Our target was an archaeal methyltransferase type 11 domain-containing protein, with this sequence: MLKAIKAKELYDKTAKLYNPRYRRIQFDKYKIALHDQLLDGEILDLGSGTGLLSKFLGKRIHQVDVSKGMLLLSRGRRVQADISKLPFRANKFDYVLSFSALMNAENPEAAVKEVKRVLKPGGTFIVTYLKSFDFTDILKRHFKLIDSRDCGEDVCFILKN

The starting design was a minibinder of 91 residues: MLEAEVDGYTAKAFEVEKGGKVYLAIAIKNEKDEFKAAIPREGTLLEDLKEMLELAREAMANAEDYSDEFLKILSLVEKAAEKFIKAVENQ

Predicted complex (target, then binder):
Amino acid sequence: MLKAIKAKELYDKTAKLYNPRYRRIQFDKYKIALHDQLLDGEILDLGSGTGLLSKFLGKRIHQVDVSKGMLLLSRGRRVQADISKLPFRANKFDYVLSFSALMNAENPEAAVKEVKRVLKPGGTFIVTYLKSFDFTDILKRHFKLIDSRDCGEDVCFILKN
Amino acid sequence: MLEAEVDGYTAKAFEVEKGGKVYLAIAIKNEKDEFKAAIPREGTLLEDLKEMLELAREAMANAEDYSDEFLKILSLVEKAAEKFIKAVENQ
């Protein structure tokens, strides 16, 4: 049996902060994408929104959300910046996790190149986006495709650097 | 309007509305580069300028995580915020 974070326990921790239906949809997506991943080391949540993924994982991780033309500063390890120019050093992260954010990028390939830059050699990129979009060619140009999964409204790809 | 020179850049502080929220922004530019840093408006101008300063310093304290370019931006924001705080306090 794969070790998975209990959905009920995570739901109880975050239910009062978020819309319960939206939270359940996002947590189901996380389970499908992440159930077989160790998720140790340095992790970046790219396009983090409300920080729901950090709460799902039960740990502090680096968080970047989209902010076009303006750098938004906040407490902790959270930055809102252009995902096409990440504020991090090359080869910093073991994992980059991006849920439903790539389709919002003005230049998706520039964002994917930045993910490649900040991932360690052998690092893992896990990305989801709405099935109505297709970034497969861009992703395969820069990463090795390991797996694809049906995440409901999203497709999910597991990629290696 | 708050305006200052920092390390060869012109810095200006102003309010901007985006997505129905109001932010305190510091825009920093020279002949080649321009960037903006911002936080939500939550208090008086002085309080928000101090928050901007504290956030820039907090981020720079974790310098090992960030690129040299980003650290330079944070340094300019810190210097601009310091000058703007002094300007507001002297009024």

The site had two main parts. In one, the binder's fourth strand paired with the target strand running from L71 to L73, while its first helix lay against the loop that follows, around target R75. In the other, a binder loop and the start of the second helix met the target loop from K85 to K92, where P87 and F88 sit among positively charged residues.

All the structures and outcomes here were computed, so they are a model's predictions of binding and not measurements. Each mutant was made from the best design so far, which we'll call the template.

## L71S

We began in the binder's second helix with L71S, replacing a leucine that only grazed target R89. The calculation was indifferent, and the template stayed as it was. Serine made no lasting contact with the target, which suggests that the leucine had been contributing little.

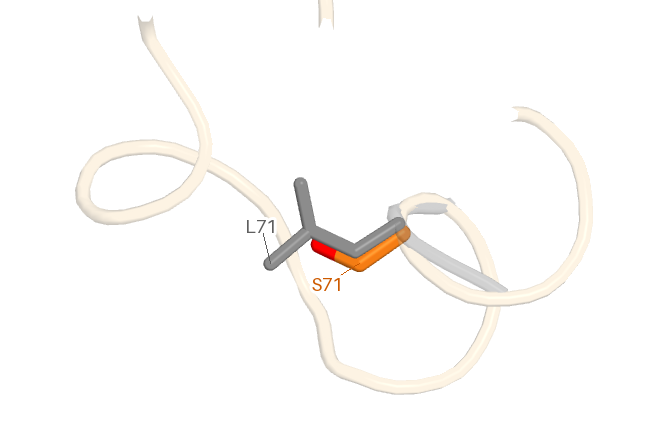
Binder edit L71S, with the old side chain in gray and the new in orange; target residues, blue in other close-ups, are too distant to be drawn. Throughout, dashed lines are the polar contacts of just the one model drawn; the description keeps to bonds found in a majority of the models.

## M52F

In the binder's first helix, M52F put an aromatic ring in place of a methionine that just reached target L73. This mutant came out about level with the template and was not kept. The phenylalanine rested against L73, but binder I39 lost its own contact with that leucine, so one hydrophobic contact may simply have replaced another.

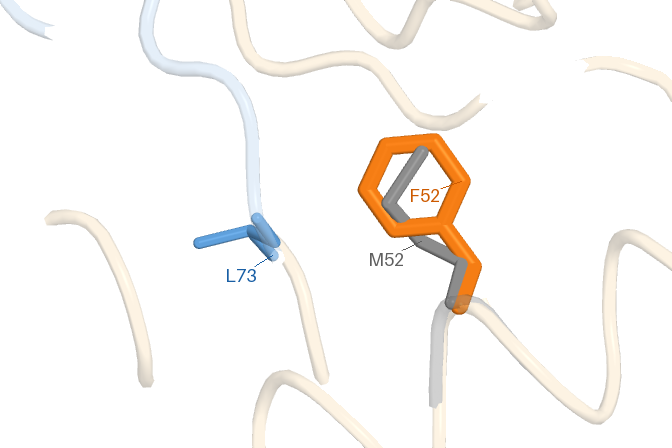
Binder edit M52F beside target L73.

## F70W

Binder F70, in the second helix, lay against target L71 and P87, and F70W enlarged its ring. The calculation had no real preference, so phenylalanine stayed. Tryptophan touched the same residues, and the backbone of binder A63 gained a hydrogen bond to target R89. Apparently either ring could cover this nonpolar patch.

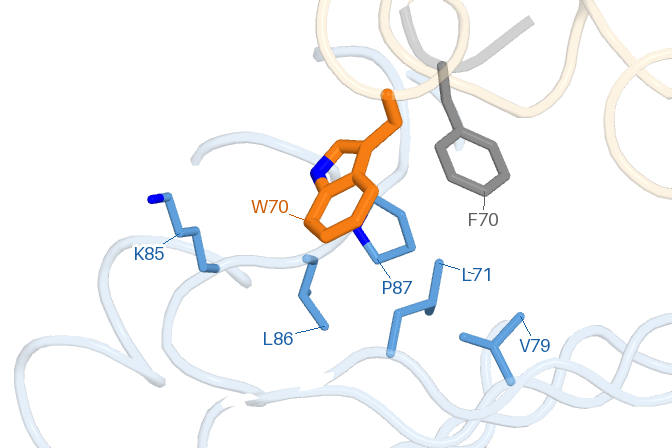
Binder edit F70W with target L71, V79, K85, L86 and P87.

## L55I

Back in the first helix, L55I changed a binder leucine that sat against target L73, S74 and R75. The mutant was favored by the calculation and became the template.

Isoleucine kept those partners. Elsewhere, binder A37 now met target L73 and binder I73 met target L71, although binder E58 lost its salt bridge to target R75. Isoleucine branches closer to the backbone than leucine does, and that shape may have let the surrounding nonpolar surfaces settle together.

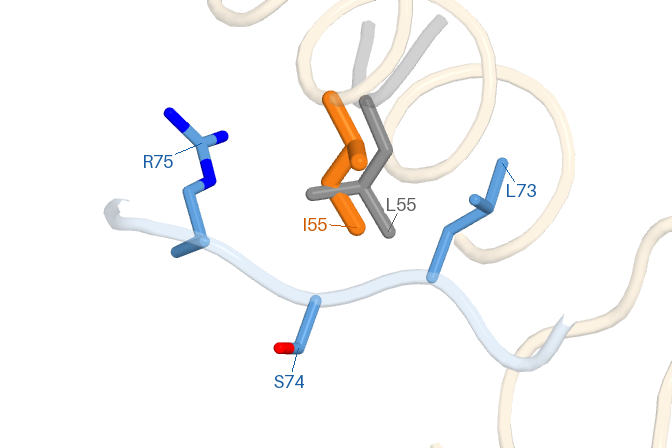
Binder edit L55I with target L73, S74 and R75.

## S67A

In the binder loop, S67A removed the hydroxyl from a serine whose backbone was hydrogen-bonded to that of target P87. The calculation disfavored it, and serine was retained. The backbone bond survived, so the contacts offer no explanation. Serine often caps the start of a helix, and it may have done so here.

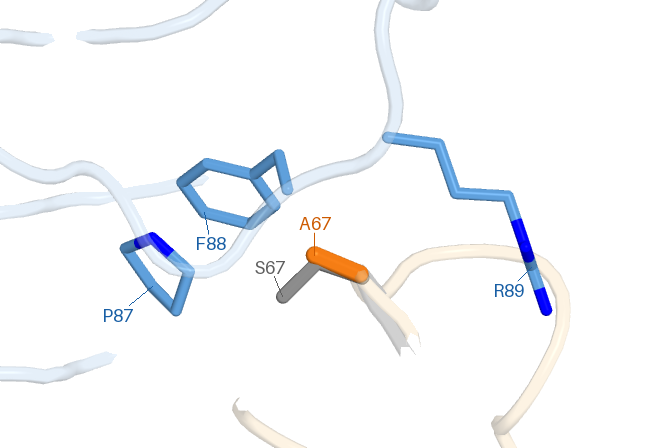
Binder edit S67A near target P87, F88 and R89.

## E51Y

Binder E51, in the first helix, formed a salt bridge with target R75, and E51Y exchanged its charge for a ring. This mutant was disfavored and set aside. Tyrosine leaned on R75, but binder I55 no longer did. Hydrogen bonds from binder E58 to target G76 and from binder D65 to target H62 also disappeared. The ring was probably a poor substitute for the charge pair.

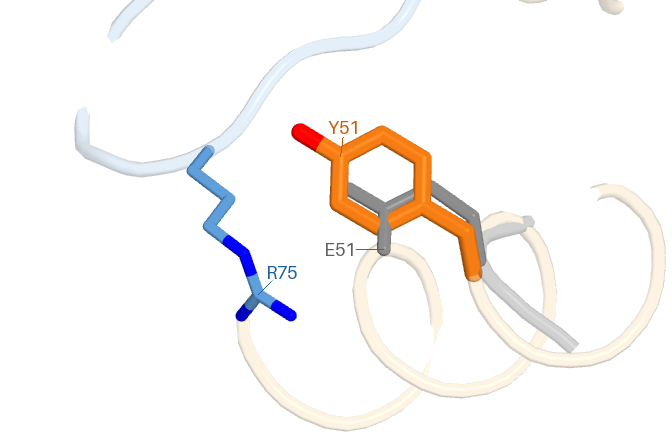
Binder edit E51Y beside target R75.

## L71M

With L71M we returned to the second-helix leucine that brushed target R89. The calculation favored the template over this mutant. Methionine found no stable partner on the target, but neither had serine, which was tolerated in the starting design. The contacts leave that difference unexplained.

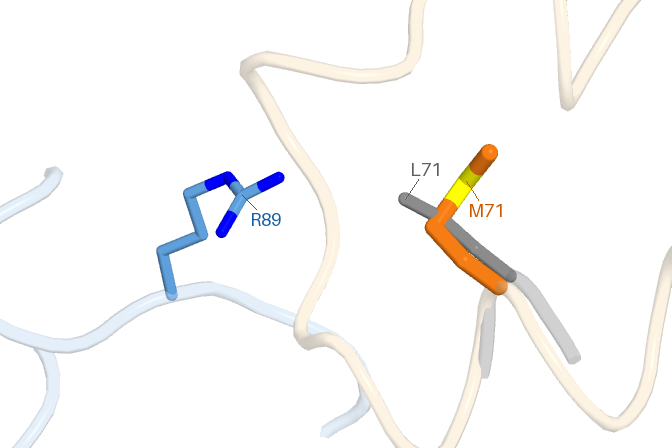
Binder edit L71M near target R89.

## Y66N

In the binder loop, Y66 rested on target P87 and F88, while its backbone hydrogen-bonded to target R89. Y66N put a small polar side chain there. It was strongly disfavored and was dropped. The model could not place the mutant reliably, so we have no new contacts to examine, but losing the ring plausibly removed an anchor for the loop.

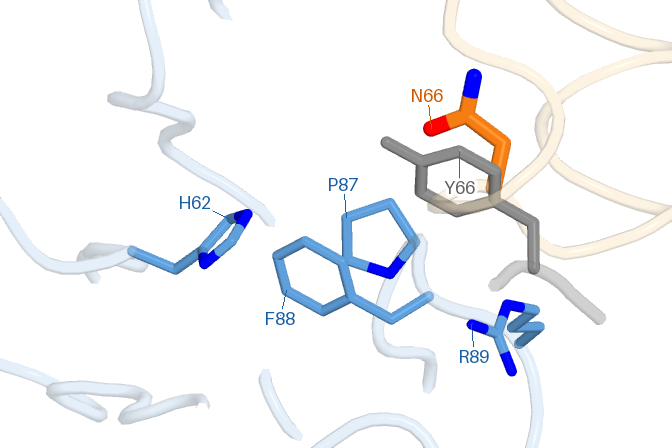
Binder edit Y66N with target H62, P87, F88 and R89.

## A38H

On the binder's fourth strand, A38H replaced an alanine that touched target M70 and paired, backbone to backbone, with target L71 and L73. The calculation favored this edit, which joined L55I in the template.

Histidine preserved those contacts, reached target L72 and added a hydrogen bond to the backbone of target L71. There was a cost: binder V16 and K36 came away from target M70, and K36 lost its backbone bond to target L71. A ring able both to pack and to hydrogen-bond seems to have outweighed those losses.

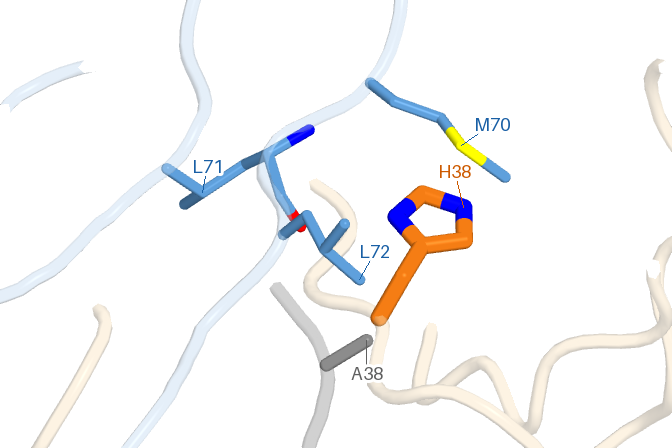
Binder edit A38H with target M70, L71 and L72.

## S67W

S67W brought tryptophan to the binder loop, where serine shared a backbone hydrogen bond with target P87. The mutant was heavily disfavored, leaving the template unchanged. No trustworthy binding arrangement emerged. Since alanine had also fallen short, serine itself may help shape this turn, with bulk adding a further penalty.

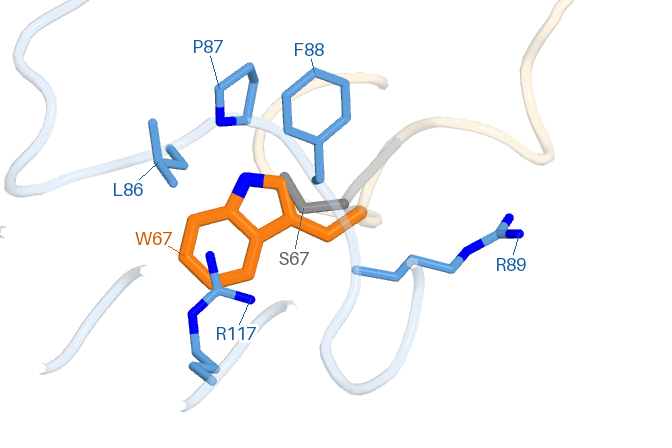
Binder edit S67W with target L86, P87, F88, R89 and R117.

## D65E

Binder D65, in the same loop, lay against target H62 and K92, with a hydrogen bond to the first and a salt bridge to the second. Its backbone also paired with target R89. D65E lengthened it by one carbon. The calculation strongly disfavored the change, and aspartate stayed.

Glutamate kept the hydrogen bonds and still touched K92, but the salt bridge was gone, as was the bond from binder E58 to target G76. Negative charge alone was apparently insufficient without a suitable reach.

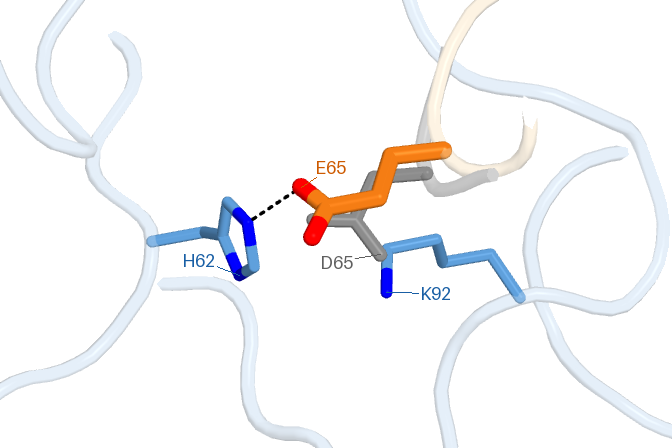
Binder edit D65E with target H62 and K92.

## Y66V

Y66V put a compact hydrophobic side chain in place of the binder loop's tyrosine, which covered target P87 and F88. It was disfavored by a wide margin and discarded. As with asparagine, the model gave no dependable placement, suggesting that nonpolar character alone could not stand in for tyrosine.

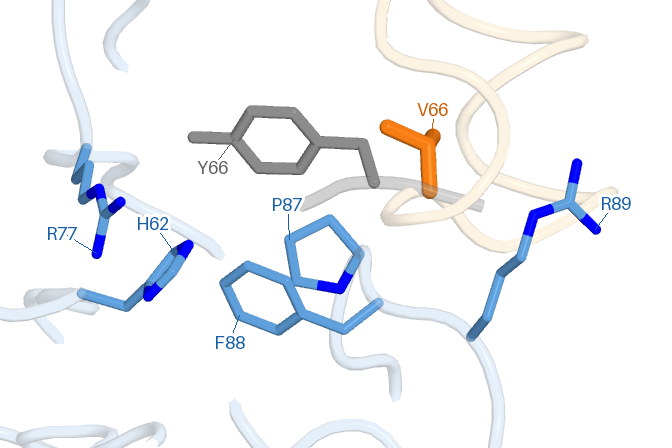
Binder edit Y66V with target H62, R77, P87, F88 and R89.

## D65Q

Next, D65Q substituted a neutral amide for the loop aspartate that bonded to target H62 and K92. The template was strongly favored over this mutant.

Glutamine lay against target H62, F88 and K92 and kept the backbone bond to R89, but made neither the H62 hydrogen bond nor the salt bridge. New salt bridges, from binder E58 to target R75 and binder E64 to target K92, did not compensate. Together with D65E, this points to a need for a short acidic side chain.

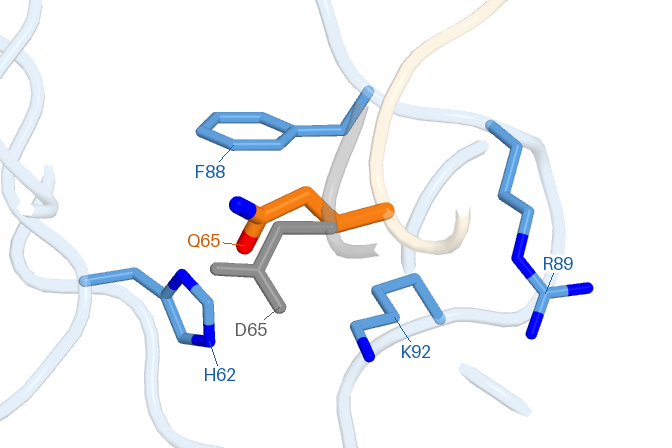
Binder edit D65Q with target H62, F88, R89 and K92.

## Y66F

Y66F took the hydroxyl off the binder tyrosine lying on target P87 and F88. The calculation disfavored it sharply, so tyrosine remained. Phenylalanine still covered both residues, but the backbone hydrogen bond to target R89 was absent. All three replacements lacked the hydroxyl, so it may matter, though the contacts do not show how.

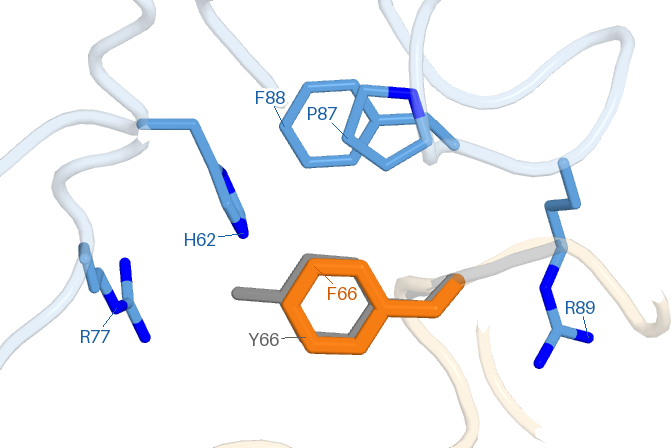
Binder edit Y66F with target H62, R77, P87, F88 and R89.

## K36Y

On the binder's fourth strand, K36Y replaced a lysine that by now only skimmed target L71. This mutant was strongly disfavored and went no further. Tyrosine made the same marginal contact, so the interface gives no clear reason for so large a drop.

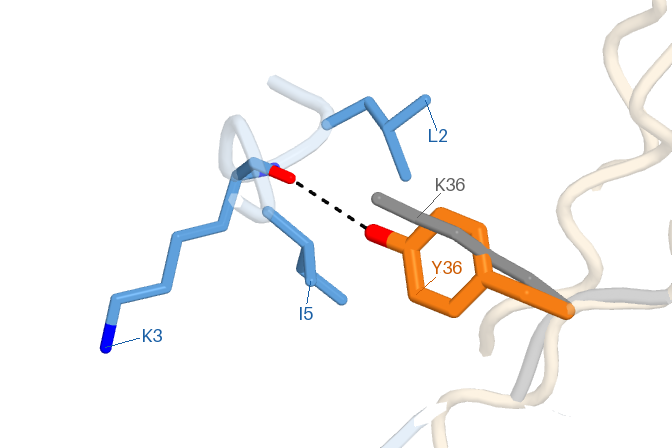
Binder edit K36Y with target L2, K3 and I5.

## E58Y

Binder E58, in the first helix, lay along target R75 and hydrogen-bonded to the backbone of target G76. E58Y made it aromatic. The calculation came down heavily in favor of the template.

The binder shifted on the target, leaving tyrosine with only a glancing touch on G76, and binder F70 lost contact with target L73. The ring probably could not reproduce the way glutamate held this loop.

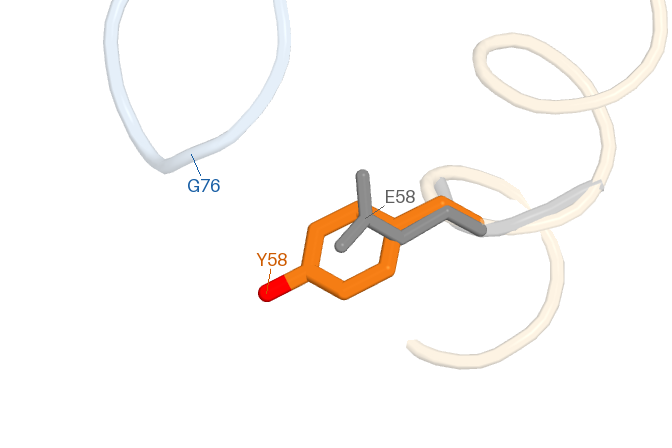
Binder edit E58Y near target G76.

## A59K

One step along that helix, A59K replaced a binder alanine that had no consistent contact with the target. The mutant was strongly favored by the calculation and became the template, carrying L55I and A38H with it.

Lysine formed hydrogen bonds to the backbone of target S74, G76 and R78. Loops often leave carbonyl oxygens exposed, and a long side chain ending in a positive amino group can engage several at once. That likely gave the helix a new anchor where alanine had been too short to reach.

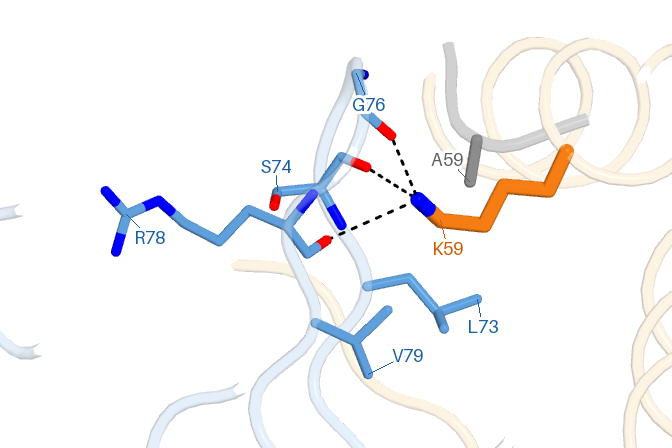
Binder edit A59K with target L73, S74, G76, R78 and V79.

## Y23P

On the binder's third strand, Y23P replaced a tyrosine that rested on target M70 and L72. The edit was disfavored and was not adopted. Proline made no persistent contact, and binder K18 lost both its contact with target M70 and its hydrogen bond to the backbone of target K68. Besides removing the aromatic ring, proline may have distorted the sheet, since it lacks a backbone amide hydrogen.

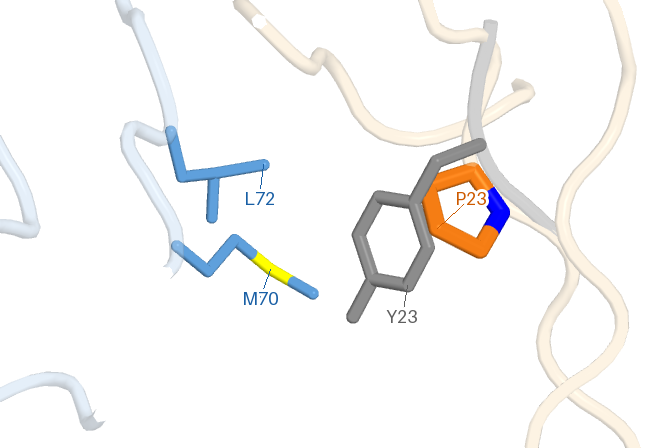
Binder edit Y23P with target M70 and L72.

## What this target wants

The best design overall carried A38H, L55I and A59K. It was strongly favored over the start, and its interface was predicted with confidence. Here is its sequence: MLEAEVDGYTAKAFEVEKGGKVYLAIAIKNEKDEFKAHIPREGTLLEDLKEMLEIAREKMANAEDYSDEFLKILSLVEKAAEKFIKAVENQ

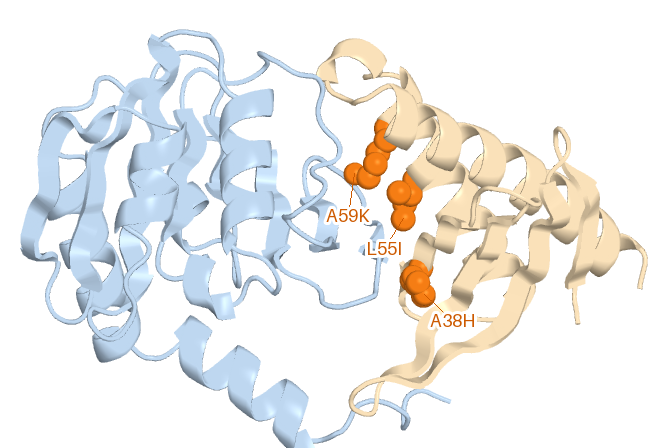
The final complex, with the target in pale blue, the binder in pale orange and the side chains from A38H, L55I and A59K as orange spheres.

So what can we take away? Along the target strand, the predictions favor backbone pairing supported by side-chain packing: histidine at binder position 38 and tyrosine at 23 over target M70 and L72, with an aromatic ring at binder position 70 spanning target L71 and P87. Facing the loop around target R75, they favor isoleucine at 55, glutamates at 51 and 58, and a lysine at 59 to reach the target's backbone, the edit that brought the largest predicted gain.

Against target P87 to K92, they favor keeping the binder loop as it was, with a short acid at 65, tyrosine at 66 and serine at 67. They argue against even conservative replacements in those three places, against tyrosine at binder positions 36, 51 and 58, and against proline in the strand at 23.